# Minibinder design review: the KLHL7 BACK domain

The target is the BACK domain of human Kelch-like protein 7.

Target sequence: CLGISVLAECLDCPELKATADDFIHQHFTEVYKTDEFLQLDVKRVTHLLNQDTLTVRAEDQVYDAAVRWLKYDEPNRQPFMVDILAKVRFPLISKNFLSKTVQ

Starting binder sequence: SMVMAAIRVVEDFMNYSPSMKKIYLPLFIQALRMFVKKLRKIAKKLSKHRRKKLRKLIRKLVKRINNFDYKNEQDSIEIIKLMYEIRDIV

Modelled complex:
Amino acid sequence: CLGISVLAECLDCPELKATADDFIHQHFTEVYKTDEFLQLDVKRVTHLLNQDTLTVRAEDQVYDAAVRWLKYDEPNRQPFMVDILAKVRFPLISKNFLSKTVQ
Amino acid sequence: SMVMAAIRVVEDFMNYSPSMKKIYLPLFIQALRMFVKKLRKIAKKLSKHRRKKLRKLIRKLVKRINNFDYKNEQDSIEIIKLMYEIRDIV
């Protein structure tokens, strides 16, 4: 699905890009667990995590996505850890999730 | 290139879990149809020989898209084969 955004840019097709972005936002709980997401460069991950329109928009899942991405290629991605985690809006994370995961 | 981007889309689809394939399928088909639409525009700009050759491949690709069975991995493989042939023309 994330590769469809790249294809949409190559095709100069804004309708496809908008549809792909809507799909990613509506299904983010499935998308961030894919190998496709884990292979994204930092620019694309930062853009996705910044979007206010993610349907699930439970910040627990944004935090989980960020951590999964960082751990996938930790030697090369560690320098971006502060920038990536800054995109997580910790005040929006549920207290239950915080007690189980962040600590 | 746009053709390599399209091939990547199909390869990524092949690697999705069955549940992800079900959710993703409408978007996947739409992406392939938009790719076909772009190919038709390109065909109009090609020489007569290349245009005829590309249009034949487009017809085959459209047939595969219309009959696509996401549970049959061979359908994805055949689409990728057509995309490589298309790359050689465009």

All structures and mutation effects described here come from computational prediction, not measurement.

## Round 1

Together, R8K, M20I and Y24L are expected to reduce affinity. In the starting binder, Arg8 hydrogen-bonds to target Gln39, Met20 and Tyr24 rest against target Phe23, and Tyr24 also bonds to the target's Cys1 backbone. The mutant cannot be placed reliably, so the cause is unclear.

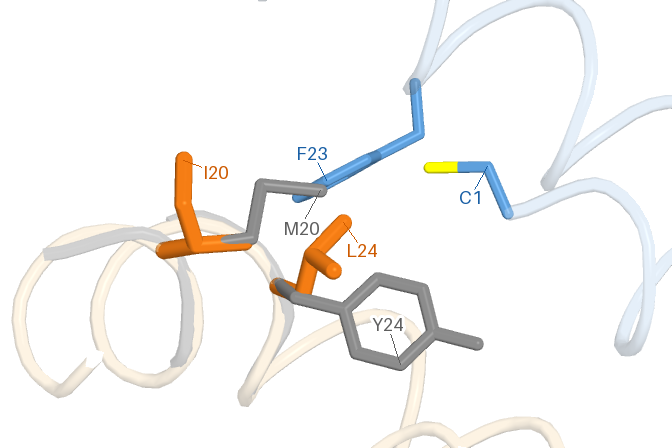
Y24L and M20I near target Cys1 and Phe23, with the old binder overlaid on the new pose (old side chains gray, new orange, target blue). Only one of the repeated predictions is pictured each time, with dashes for its possible hydrogen bonds; the text counts only contacts that most of the models share.

## Round 2

H49K and S76A leave predicted affinity essentially unchanged. Neither position, in binder helices 3 and 4, touches the target consistently before or after.

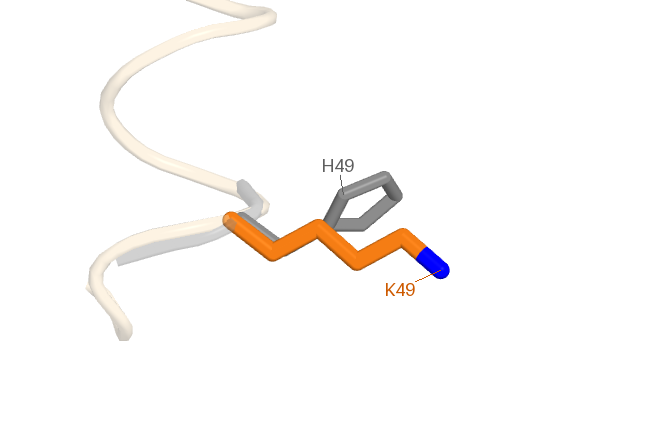
H49K in overlay, with no target residue nearby.

## Round 3

Y24V, A31Y and F35Y come out far behind in the prediction. The original helix 2 residues cover target Cys1, Ile4, Leu11, Leu16 and Phe23. A tyrosine replacing the binder's small Ala31 may crowd this hydrophobic surface, but there is no trustworthy pose to confirm it.

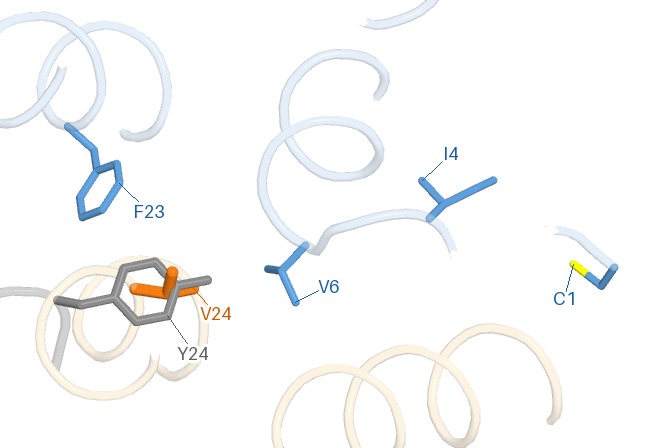
Y24V with target Cys1, Ile4, Val6 and Phe23.

## Round 4

Predicted affinity decreases with R8Y, I23W and F28Q. They replace the binder's Arg8, bonded to target Gln39, its Ile23, against target Phe23 and His27, and its Phe28, which grazes target Ile4. The new placement is too uncertain to explain the loss, and the starting sequence remains the working design.

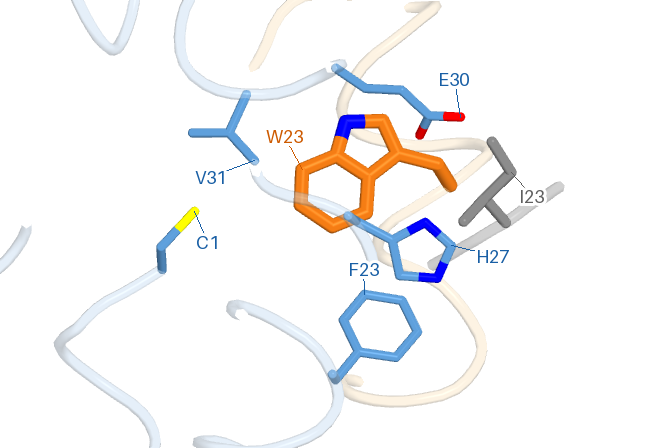
I23W with target Cys1, Phe23, His27, Glu30 and Val31.

## Round 5

D12N, M34E and K63R are predicted to stabilize the complex and enter the working design. In helix 1, binder Asp12 sits near the similarly negative target Glu36, whereas neutral Asn12 hydrogen-bonds to it. Relieved repulsion is a plausible cause, though not isolated. Binder Glu34 keeps methionine's contacts with target Cys13 and Leu16, and position 63 stays off the interface.

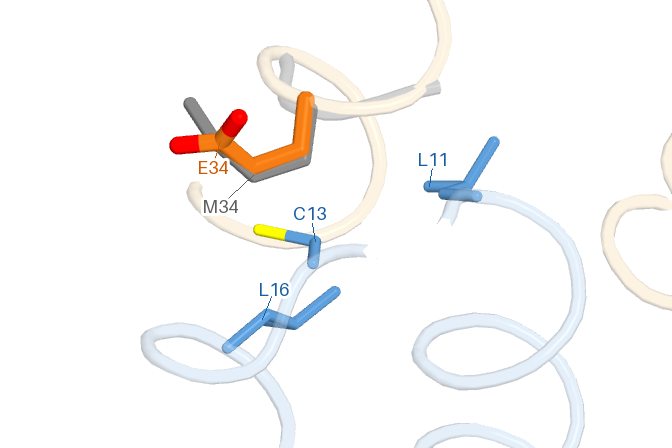
M34E with target Leu11, Cys13 and Leu16.

## Round 6

I23K and F28Y score above the working design and are carried forward. Binder Lys23 retains isoleucine's contacts with target Phe23 and His27, while its charged tip forms a salt bridge with target Glu30. Binder Tyr28, like phenylalanine, only brushes target Ile4. Either mutation may contribute.

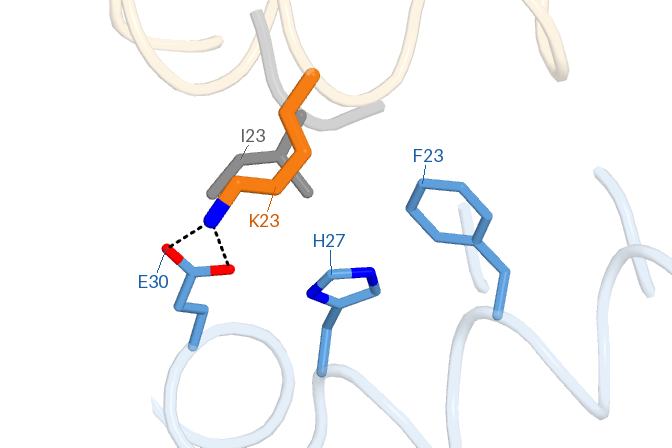
I23K with target Phe23, His27 and Glu30.

## Round 7

A5L, Q30L and Y70P come out about level in the prediction and are set aside. Binder Leu5 extends alanine's contact with target Leu7 to Val6 and Cys10, and binder Leu30 reaches target Thr19 as well as Leu16. Binder loop position 70 makes no lasting contact. The broader packing brings no net gain in this combination.

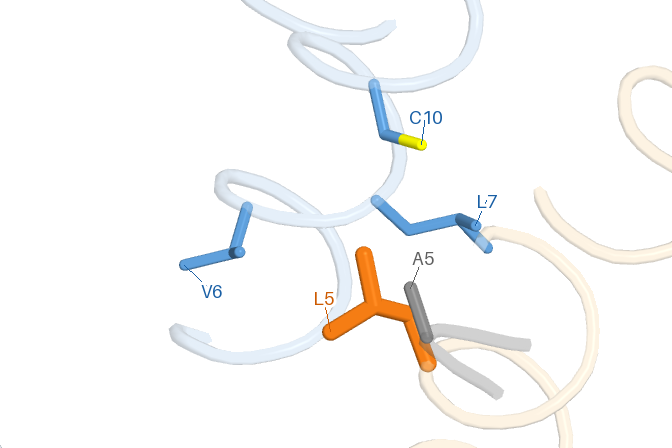
A5L with target Val6, Leu7 and Cys10.

## Round 8

N12D, N15K and K23I are predicted to destabilize the complex. Binder Asp12 again puts negative charge beside target Glu36, and binder Ile23 gives up the salt bridge to target Glu30. Binder position 15 has no stable partner either way. Poorer charge matching may explain the decline.

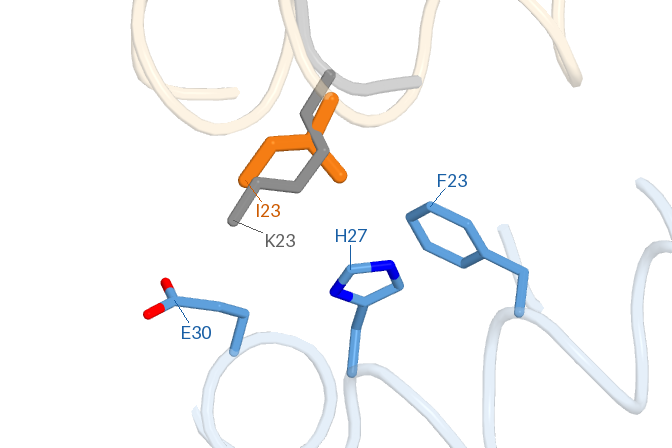
K23I with target Phe23, His27 and Glu30.

## Round 9

With A5L, Y24F, Q30L and S76A, predicted affinity increases slightly, and all four join the working design. The leucines repeat their round 7 contacts, and binder Ala76 remains outside the interface. Lacking tyrosine's hydroxyl, binder Phe24 touches target His27 and Val31 in addition to Cys1 and Phe23. Nearby, binder Tyr28 now hydrogen-bonds to the target's Cys1 backbone, suggesting that the two rings adjust together.

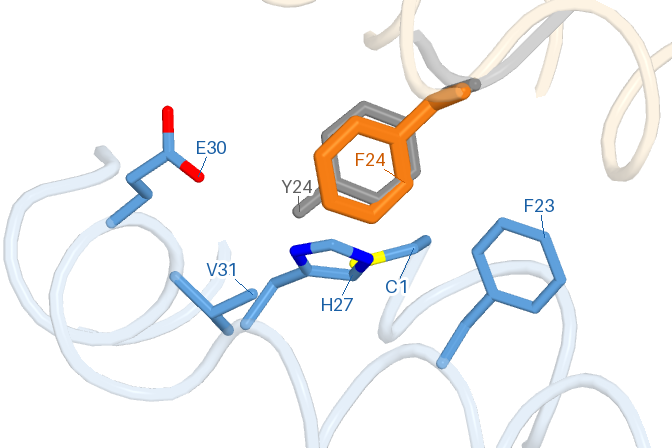
Y24F with target Cys1, Phe23, His27, Glu30 and Val31.

## Round 10

L5V, M14R, K23E and K38A make little difference to predicted affinity and are not kept. Binder Val5 loses target Cys10, binder Ala38 loses the hydrogen bond to the target's Leu11 backbone, and position 14 stays out of contact. Binder Glu23 faces target Glu30 with like charge but hydrogen-bonds to target His27. The salt bridge therefore appears dispensable.

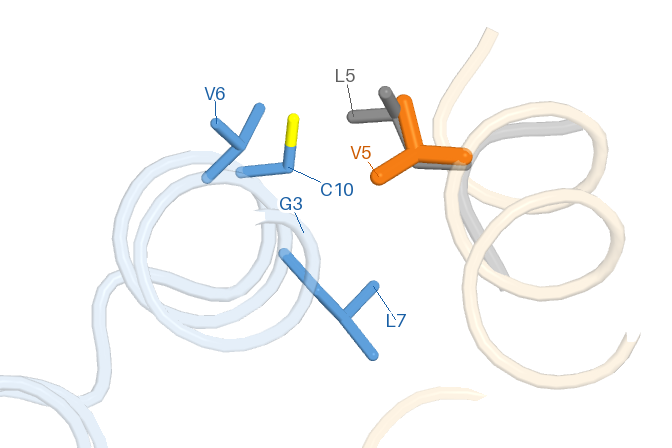
L5V with target Gly3, Val6, Leu7 and Cys10.

## Round 11

K23Y, A31I and F35I are expected to reduce affinity sharply. Binder Tyr23 trades the salt bridge for a hydrogen bond to target His27. Binder Ile31 adds target Leu7 and Ala8 to alanine's partners, and binder Ile35 meets target Leu7 where phenylalanine skimmed Leu11. Contacts with target Val6, Thr19 and Thr34 disappear elsewhere. As in round 3, bulk at binder position 31 may wedge the surfaces apart, though neither round tests it alone.

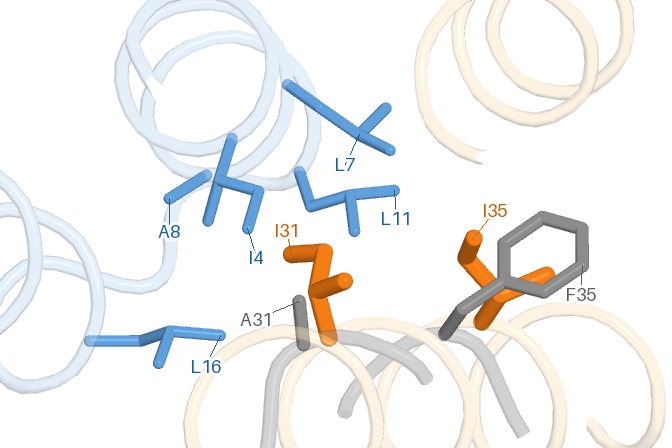
A31I and F35I with target Ile4, Leu7, Ala8, Leu11 and Leu16.

## Round 12

M14R, K22I, K23P and Y28H score on a par with the working design, which stays. Binder Pro23 loses the salt bridge to target Glu30, and binder His28 loses the bond to target Cys1. Binder positions 14 and 22 have no regular partners. The contacts do not explain why these losses are tolerated.

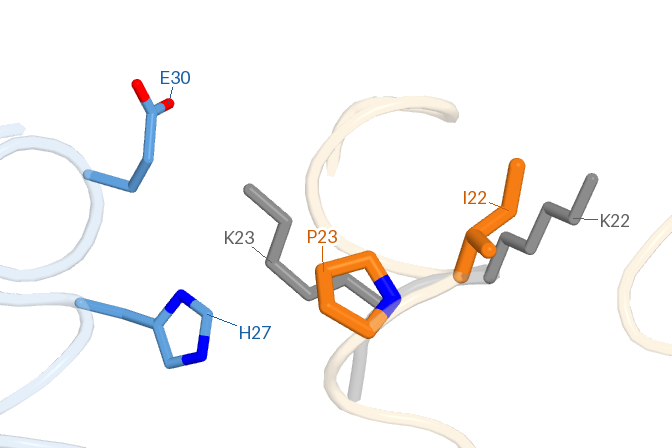
K23P and K22I in overlay, with target His27 and Glu30.

## Round 13

Restoring the original rings with F24Y and Y28F comes out behind in the prediction. Binder Tyr24 no longer reaches target His27 or Val31, and binder Phe28 has no hydroxyl to offer the target's Cys1 backbone. The hydrogen bond from binder Asn12 to target Glu36 also disappears.

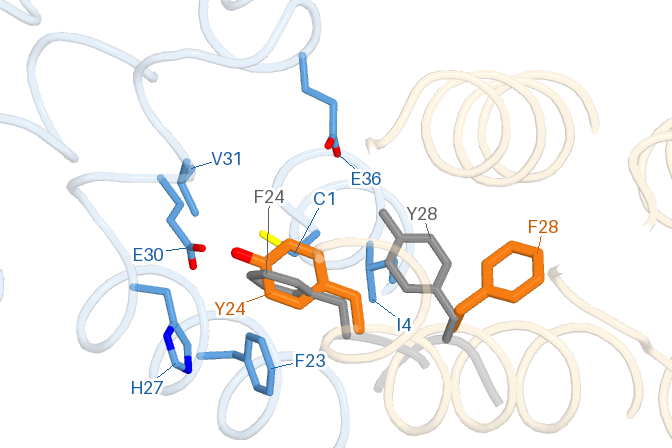
F24Y and Y28F with target Cys1, Ile4, Phe23, His27 and Val31.

## Round 14

Predicted affinity holds roughly steady with F24N and Y28F, which are not adopted. Binder Asn24 touches only target Phe23, and binder Phe28 again lacks the bond to target Cys1. Only position 24 differs from round 13, so tyrosine there seems to be the liability in this background. Lost packing cannot be the whole reason, since asparagine packs even less.

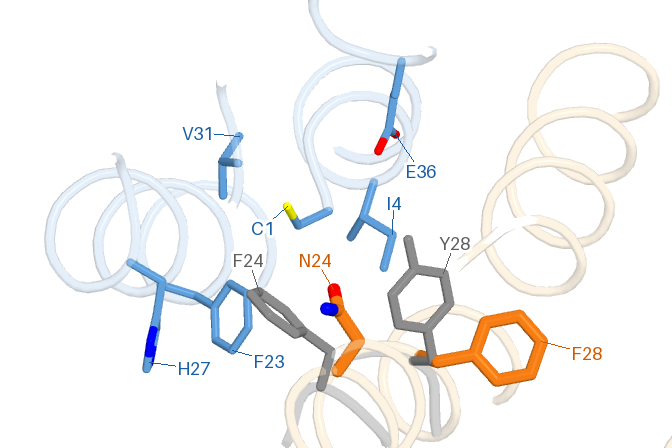
F24N and Y28F with target Cys1, Ile4, Phe23, His27 and Val31.

## Round 15

F24Y, Y28F and E34K score slightly below the working design. Binder Tyr24 loses target Val31, and binder Phe28 forfeits the bond to target Cys1. Binder Lys34 keeps glutamate's contact with target Leu16, adding target Cys13 and a salt bridge to target Glu15. E34K is the only difference from round 13, so this pairing may soften the loss.

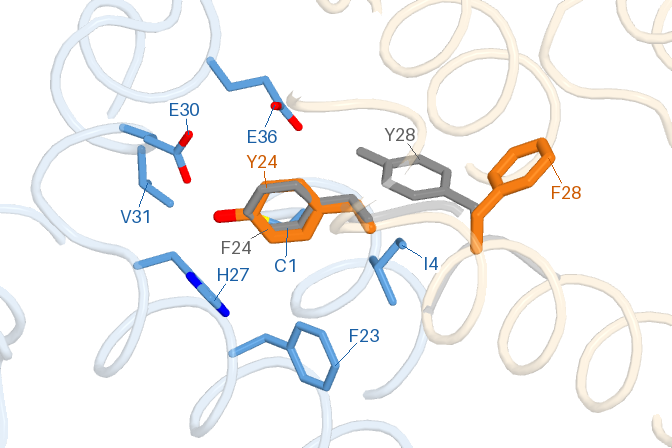
F24Y and Y28F with target Cys1, Ile4, Phe23, His27 and Val31.

## The final design

The best design comes from round 9 and carries A5L, D12N, I23K, Y24F, F28Y, Q30L, M34E, K63R and S76A. It scores far above the start, with moderate confidence in its predicted interface.

Final sequence: SMVMLAIRVVENFMNYSPSMKKKFLPLYILALREFVKKLRKIAKKLSKHRRKKLRKLIRKLVRRINNFDYKNEQDAIEIIKLMYEIRDIV

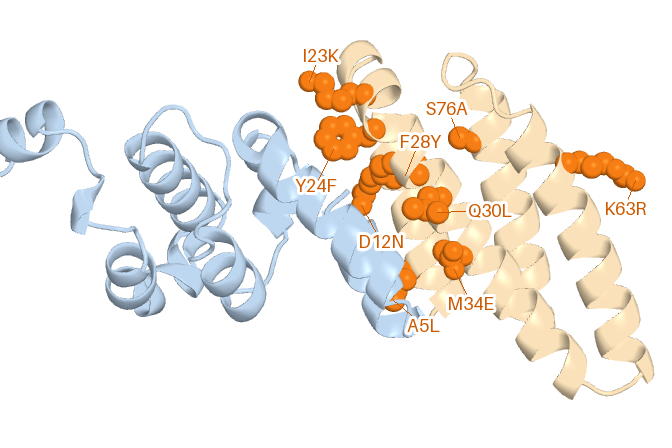
The final complex, with the target pale blue, the binder pale orange and mutated side chains as orange spheres.

## What this target wants

The predictions favor a hydrophobic face across binder helices 1 and 2. Binder Met2, Leu5 and Val9 cover the target helix from Gly3 to Leu11, while binder Leu27, Leu30 and Ala31 meet target Ile4, Leu16, Thr19, Ala20 and Phe23. Near target Glu36, they favor neutral hydrogen-bonding side chains, as in binder Asn12 and Tyr16.

On the binder, Phe24 with Tyr28 is preferred to the reverse arrangement, although Asn24 with Phe28 does about as well. Binder Lys23 complements target Glu30 but appears replaceable, and binder Lys34 merits a separate test.

The binder features to avoid, each inferred from combined mutations, are negative charge at position 12, Tyr24 paired with Phe28 and, above all, bulky residues at 31 alongside replacement of Phe35.